# Substitutions in a minibinder against a MarR family regulator

The target, a DNA-binding MarR family transcriptional regulator from Micrococcaceae (possibly one domain of it): MAAITAVMRTASIYLQRADAILKPHGLTFARFEVLALLGFSKRGSLPMSQASQLLQVHATSLTNSVDRLEATGLVRRIPHPTDGRTRLLELTAAGQQVLPAARGDLNEKLFAQSDLSGTDATEIFEILARFRKASGDFL

The starting design, a 68-residue minibinder: MSEEAIKKLEKLFEASGGNSKQILQALYFASDELTPEEKVEVLEKKAKKKGDEKALEQVKLYKELVKN

Predicted starting complex, target first:
Amino acid sequence: MAAITAVMRTASIYLQRADAILKPHGLTFARFEVLALLGFSKRGSLPMSQASQLLQVHATSLTNSVDRLEATGLVRRIPHPTDGRTRLLELTAAGQQVLPAARGDLNEKLFAQSDLSGTDATEIFEILARFRKASGDFL
Amino acid sequence: MSEEAIKKLEKLFEASGGNSKQILQALYFASDELTPEEKVEVLEKKAKKKGDEKALEQVKLYKELVKN
């Protein structure tokens, strides 16, 4: 019990820190990941179903993130030309411009400042990697 | 390409354990010195060298994104 709840609480703490860092950019970590995925595409667009698959999120969670991003002008939904059951997500110029600054802030303020010693971080990673291997999530 | 940037990307990819979401994190947080195409090339070569077919399958999904 204690180990499982500690992992859940720690994940919440790091996500809260990421969200706080991203708030000046109008983002949460979940929304940032949507932008990062779209920015990795050469066209800056991809189907909603593919985004849900790659990000490993439920369709409703993705829809909520896209609604927020659309409301702030960072993405738009466009019709798929041949498949009426899906929409394409497209990164706007504003969404493209926010990504480098958001990445820089996360690198500087979250990843470089984890509040873990290098030794503790290594030990935690190794323990979790063994668990993920046993669960089929780390190869 | 910077050898330092390549090494950092490879370390992040190894830490991903082949998980598609963590591969995206490795691709995005590594370095902006590499283009998306160059980053995918580094990861594909790494996955092939290790014979890690599940990781290679995930990297190929991102390869399709950089080609479009």
């Amino acid at each position: 019990m204690a180990a499982i709840t500690a992992v859940m609480r720690t994940a919440s703490i790091y996500l809260q820190r990421a969200d706080a860092i991203l708030k000046p950019h109008g983002l949460t970590f979940a929304r940032f990941e949507v932008l990062a995925l779209l920015g990795f595409s050469k066209r800056g667009s991809l189907p909603m179903s593919q985004a849900s698959q790659l990000l490993q999120v439920h369709a409703t969670s993705l829809t909520n993130s896209v609604d927020r991003l659309e409301a702030t002008g960072l993405v738009r939904r466009i019709p798929h030309p041949t498949d009426g059951r899906t929409r394409l997500l497209e990164l706007t110029a504003a969404g493209q411009q926010v990504l480098p600054a958001a990445r820089g802030d996360l690198n500087e303020k979250l990843f470089a400042q984890s509040d873990l010693s290098g030794t503790d971080a290594t030990e935690i990673f190794e323990i979790l990697a063994r668990f993920r291997k046993a669960s089929g999530d780390f190869l | 390409m910077s050898e330092e940037a390549i090494k950092k990307l490879e370390k992040l990819f190894e830490a991903s354990g082949g998980n598609s979401k963590q591969i995206l994190q490795a691709l995005y947080f590594a370095s902006d010195e590499l283009t998306p195409e160059e980053k995918v090339e580094v990861l594909e070569k790494k996955a092939k060298k290790k014979g890690d077919e599940k990781a290679l399958e995930q990297v190929k999904l991102y390869k399709e994104l950089v080609k479009n």

The target site is largely helical, mixing nonpolar residues such as F32, L37, F40 and L54 with the charged E33, R103 and R132. The binder meets it mainly through helices 2 and 4. All structures and outcomes here are computer predictions, assessed where the proteins meet, rather than measurements.

Each candidate is made from and compared with the parent, the best design so far. Substitutions are always in the binder.

## L24K and L65A

What happens when leucines in helices 2 and 4 become lysine and alanine?

Result: The candidate is far less likely to bind, by the model. In the parent, L24 rests against target L37, and L65 against target S41 and L46. The new complex cannot be placed reliably, so lost nonpolar contact is only a possible cause.

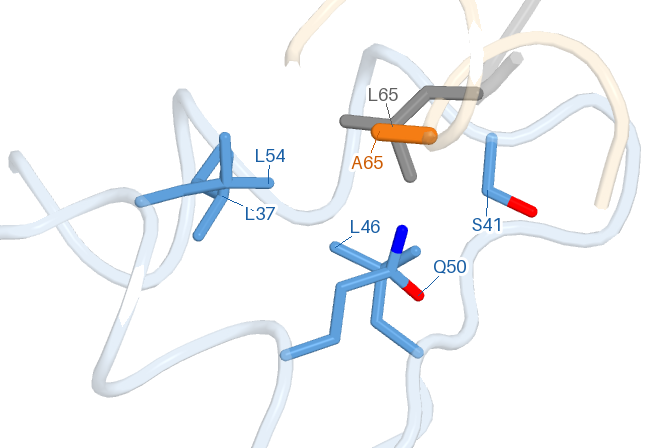
L65A near target S41 and L46, with the old side chain gray, the new one orange and target residues blue. Dashes in these pictures mark polar contacts in a single prediction; some don't hold up in repeat predictions, and the text doesn't count them.

## V66S and N68H

How do serine and histidine fare at the binder's C-terminal end?

Result: Predicted binding is about the same, and the parent stays. Serine meets target F40 as valine does. Position 68 still hydrogen-bonds to target R43 through its backbone, which may explain the tolerance.

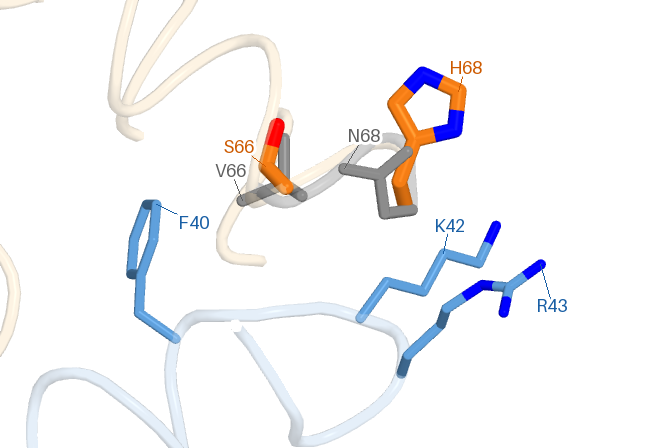
N68H and V66S beside target F40, K42 and R43.

## E14L and L65A

What if alanine at 65 is paired with leucine in helix 1?

Result: The model finds binding about as likely, so neither is kept. Position 14 only grazes target F138 either way, while A65 loosens contact with target S41 and L46. That tolerance suggests L24K drives the earlier collapse.

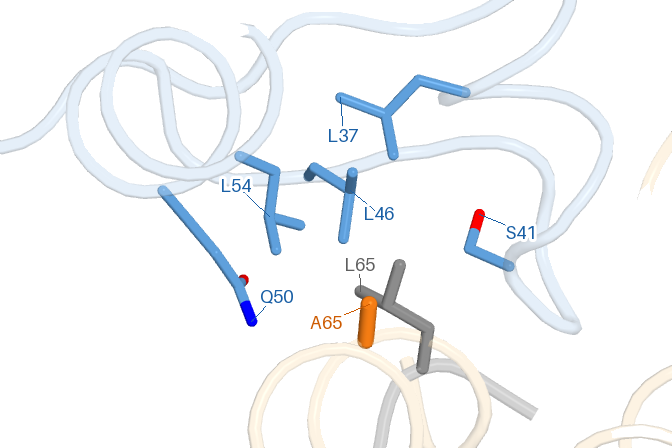
L65A among target S41, L46, Q50 and L54.

## K21R, Q25H and L27M

What do arginine, histidine and methionine do along helix 2?

Result: Binding is more likely, by the model, and this becomes the parent. R21 keeps the salt bridge to target E33 and adds a hydrogen bond to the target's L55 backbone, plausibly because arginine offers more donors. H25 retains the E33 hydrogen bond and leans on target F29, while M27 stays against target F40. No single substitution can be credited.

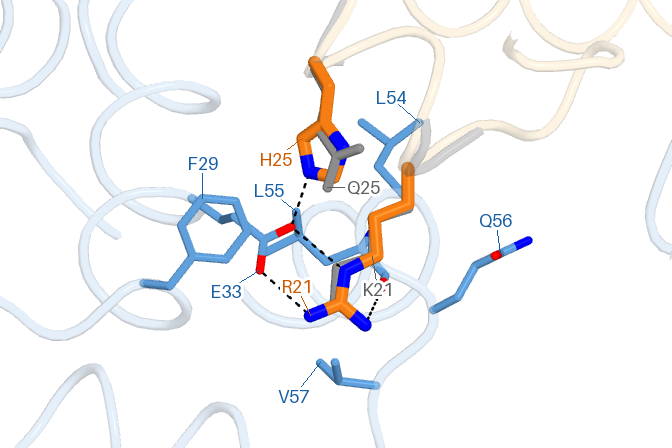
K21R and Q25H with target F29, E33, L54 and L55.

## E37G, K54I and L65E

How does the design respond to these substitutions in helices 3 and 4?

Result: Its modelled chance of binding falls steeply. E65 gives up leucine's contacts with target L37 and F40, where a charge probably fits poorly. I54 still meets target L139. G37 loses only a faint contact with target K42, though glycine may also weaken helix 3.

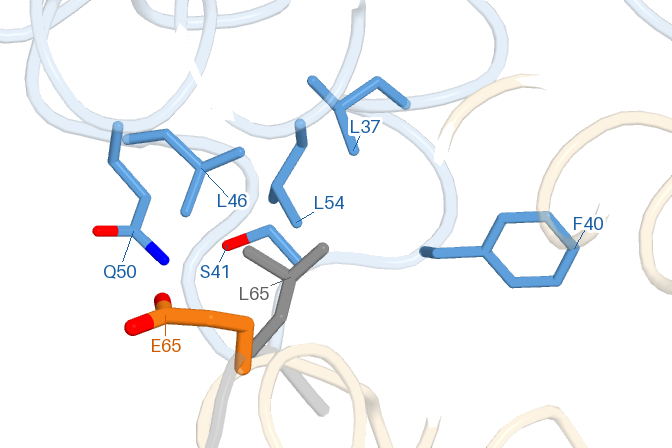
L65E near target L37, F40, L46 and Q50.

## M27L and V66I

Does it matter if leucine returns to helix 2 and isoleucine enters helix 4?

Result: The model makes this pair less likely to bind. Both positions still touch target F40, so their own contacts do not explain the decline. Elsewhere, binder G17 and K54 lose hold of target L139.

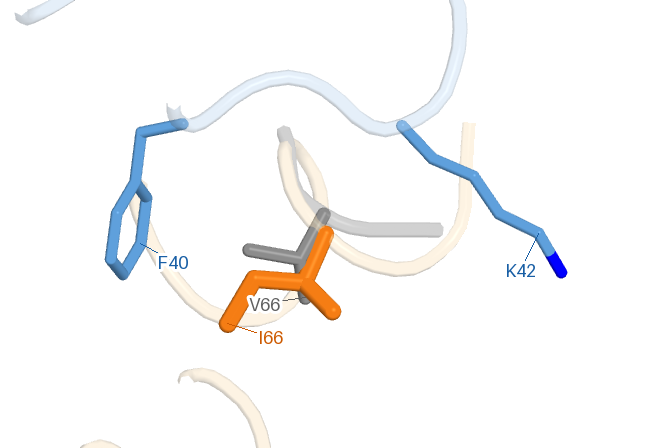
V66I beside target F40 and K42.

## S16E, R21I and Q22R

What follows from rearranging charges across helices 1 and 2?

Result: Binding becomes far less likely in the prediction. I21 still touches target L55 but cannot form the salt bridge to target E33. R22 replaces a hydrogen bond to target R132 with a nearby like charge, and E16 loses its backbone bond to that arginine. Each could contribute.

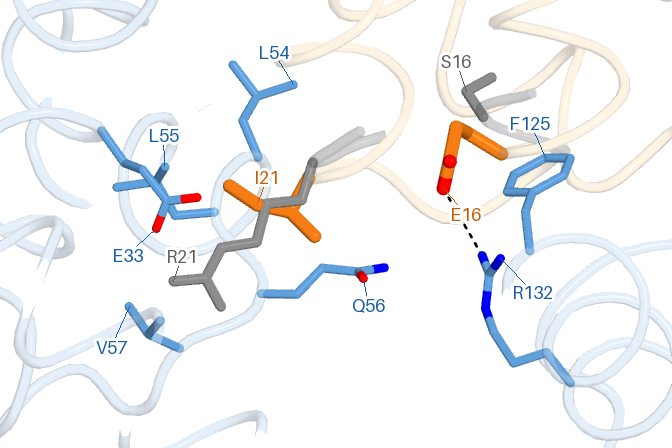
R21I and S16E with target E33, L55, F125 and R132.

## A15M and K39F

How do large nonpolar residues fare in helices 1 and 3?

Result: By the model, the candidate is much less likely to bind. M15 reaches beyond target F125 to E126 and A129, while F39 loses lysine's contact with target F40. Several helix 2 contacts also disappear, suggesting that added bulk shifts the binder.

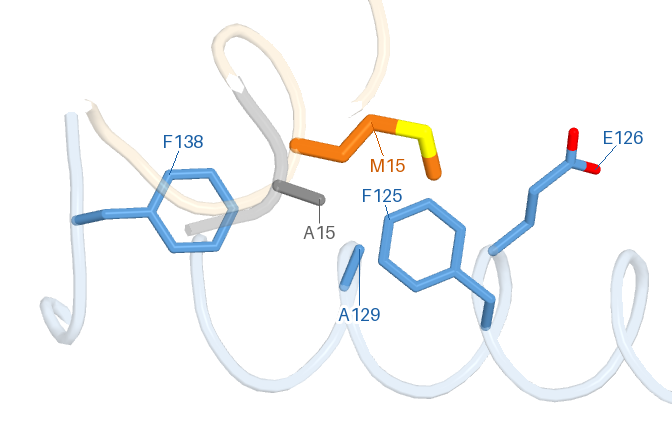
A15M near target F125, E126 and A129, with the old binder laid onto the new pose.

## S16A and Y62L

What comes of smaller side chains in helices 1 and 4?

Result: The computed likelihood of binding drops. A16 lacks the backbone hydrogen bond to target R132, and neighboring G17 loses its bond to target L139. L62 preserves tyrosine's contact with target L54, so the cost may lie around position 16.

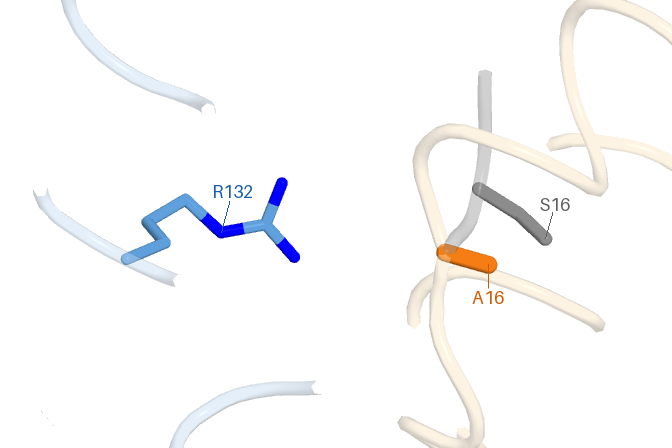
S16A beside target R132.

## E14M, Q22Y and L24R

What if helix 1 takes methionine and helix 2 takes tyrosine and arginine?

Result: This candidate is predicted to be less likely to bind. R24 leaves target L37 and F40 for E33 and L55, and its new salt bridge may not repay the lost nonpolar contact. Y22 lies against target R132 without glutamine's hydrogen bond. M14 remains peripheral.

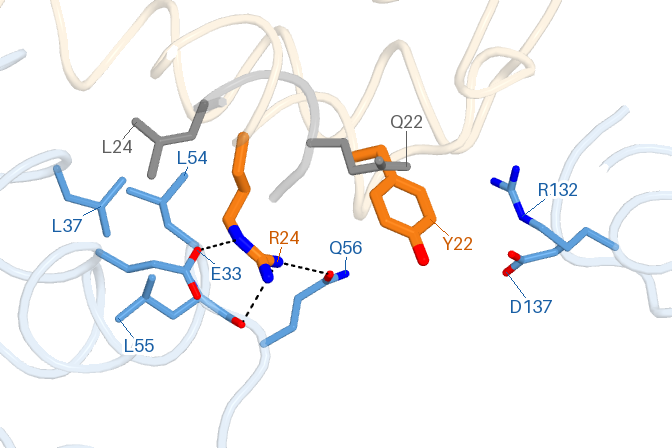
L24R and Q22Y with target E33, L37, L55 and R132.

## A15L, Q22S and A30E

How does this combination in helices 1 and 2 and the following loop behave?

Result: The model rates binding as less likely. S22, perhaps too short, loses the hydrogen bond to target R132, and E30 finds no stable partner. L15 adds contact with target A129, but nearby binder G17 and N19 lose hydrogen bonds, again hinting that bulk at 15 displaces the binder.

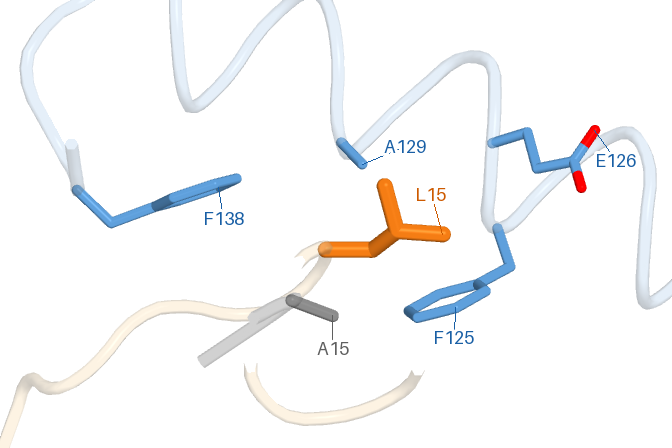
A15L near target F125 and A129, with the old binder superimposed on the new pose.

## Q22E and L65V

What is the effect of glutamate in helix 2 with valine in helix 4?

Result: The pair is more likely to bind, by the model, and is carried forward. E22 turns the hydrogen bond with target R132 into a salt bridge. V65 gives up target L37 but keeps F40, S41 and L46. Charge pairing is a plausible reason, although the substitutions are not tested separately.

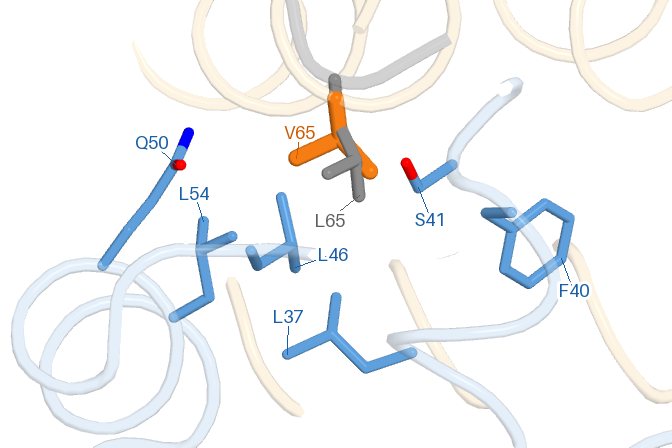
L65V among target L37, F40, S41 and L46.

## E22F, H25F and V65L

What happens with phenylalanines in helix 2 and leucine back at 65?

Result: In the model, binding is less likely. F22 loses the salt bridge to target R132. F25 keeps contact with target F29, but its ring cannot hydrogen-bond to target E33. L65 regains target L37, which apparently does not compensate.

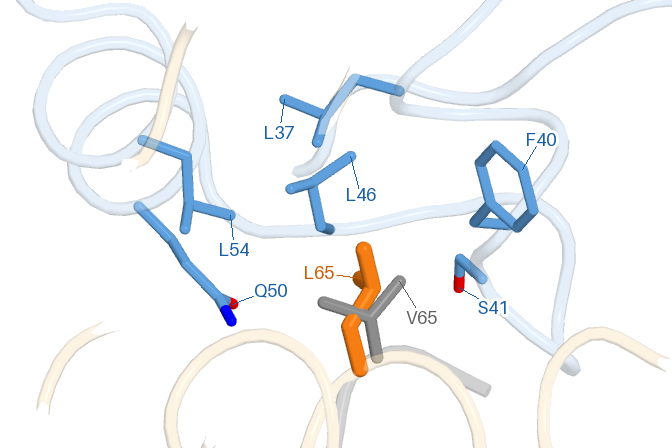
V65L near target L37, F40 and S41.

## Y28I and D52N

How do isoleucine in helix 2 and asparagine in a loop compare with the parent?

Result: They make binding more likely, by the model, giving a new parent. I28 keeps tyrosine's contacts with target F32, A36, F40 and R103, and the backbones of I28 and binder A30 gain hydrogen bonds to R103. The smaller side chain may allow a closer fit. N52 just brushes target L139, and the gain comes despite E22 losing its salt bridge to target R132.

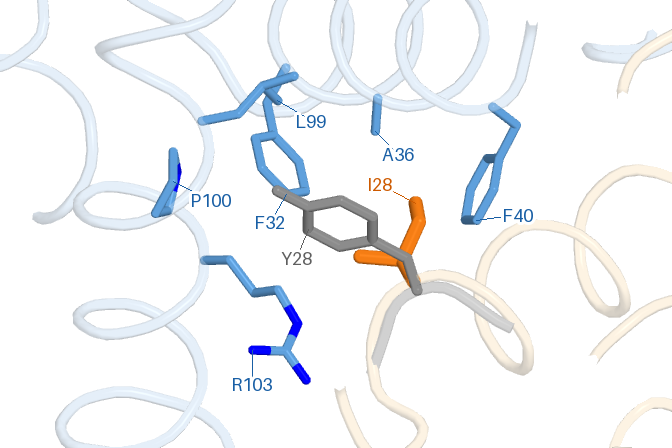
Y28I with target F32, A36, F40 and R103.

## E14Q and N52W

What do glutamine in helix 1 and tryptophan in the loop at 52 change?

Result: The predicted chance of binding is essentially level, and the parent stays. Before and after, these positions only skim target F138 and L139, respectively, so even tryptophan's large ring seems to add little.

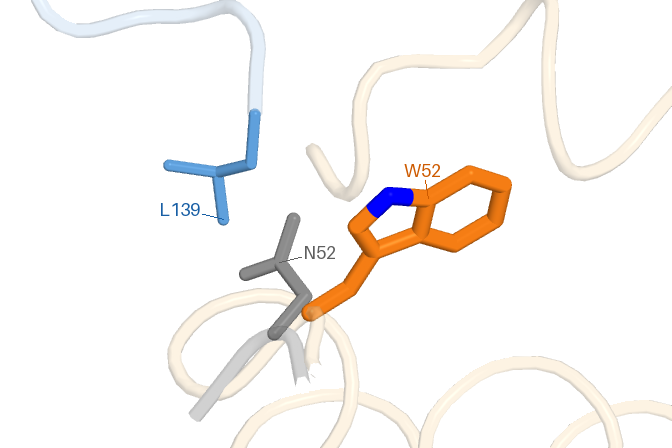
N52W beside target L139.

## N19S and N52Y

What if two loop asparagines become serine and tyrosine?

Result: Binding is about equally likely, by the model, and neither is adopted. S19 keeps the hydrogen bond to target Q56 but loses target D137. Y52 settles against target L139, and binder E22 regains its salt bridge. Gains and losses may cancel.

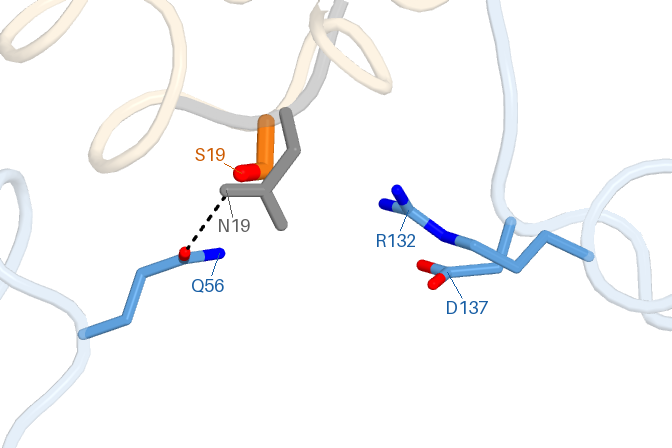
N19S with target Q56, R132 and D137.

## G17I and N68Q

How do isoleucine after helix 1 and glutamine at the C-terminus fare?

Result: The model judges the candidate less likely to bind. I17 keeps the backbone bond to target L139, while Q68 trades a backbone bond to target K42 for contacts with target L46 and Q50. These contacts give no clear explanation, though the loop may need glycine's flexibility.

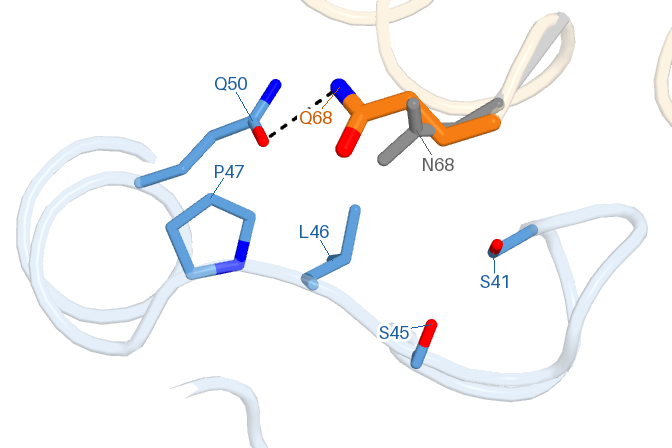
N68Q near target S41, L46 and Q50.

## What the target wants from a binder

The best design overall carries K21R, Q22E, Q25H, L27M, Y28I, D52N and L65V. By the model, it is far more likely to bind than the start, and its interface is confidently predicted.

Its sequence: MSEEAIKKLEKLFEASGGNSREILHAMIFASDELTPEEKVEVLEKKAKKKGNEKALEQVKLYKEVVKN

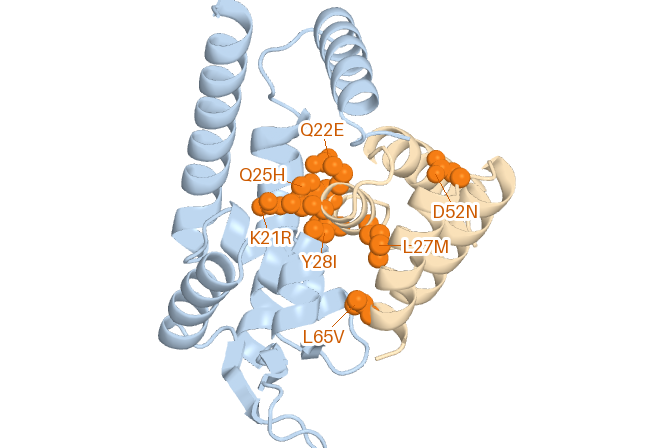
The whole final complex, with the target pale blue, the binder pale orange and side chains that differ from the start as orange spheres.

The predictions favor a helix 2 that matches both kinds of target surface. On the polar side, binder R21 and H25 supply a positive charge and hydrogen-bond donors to target E33. On the nonpolar side, binder L24, M27 and I28 gather around target F40, while binder F29 meets target F32, L106 and F111. Glutamate is favored at 22, near target R132, although its salt bridge comes and goes.

Beyond that helix, binder D32 pairs with target R103, binder L61 and Y62 cover target L54, and a modest nonpolar residue suits position 65. The predictions also favor small residues at 15 to 17, and every candidate that loses the backbone bond from G17 to target L139 fares worse. Binder positions 14 and 52 appear tolerant.

The model disfavors candidates with bulk at 15, a positive charge at 22 or 24, a negative charge at 65, or purely nonpolar side chains at 21, 22 or 25. Because the substitutions come in groups, each of these preferences remains an inference.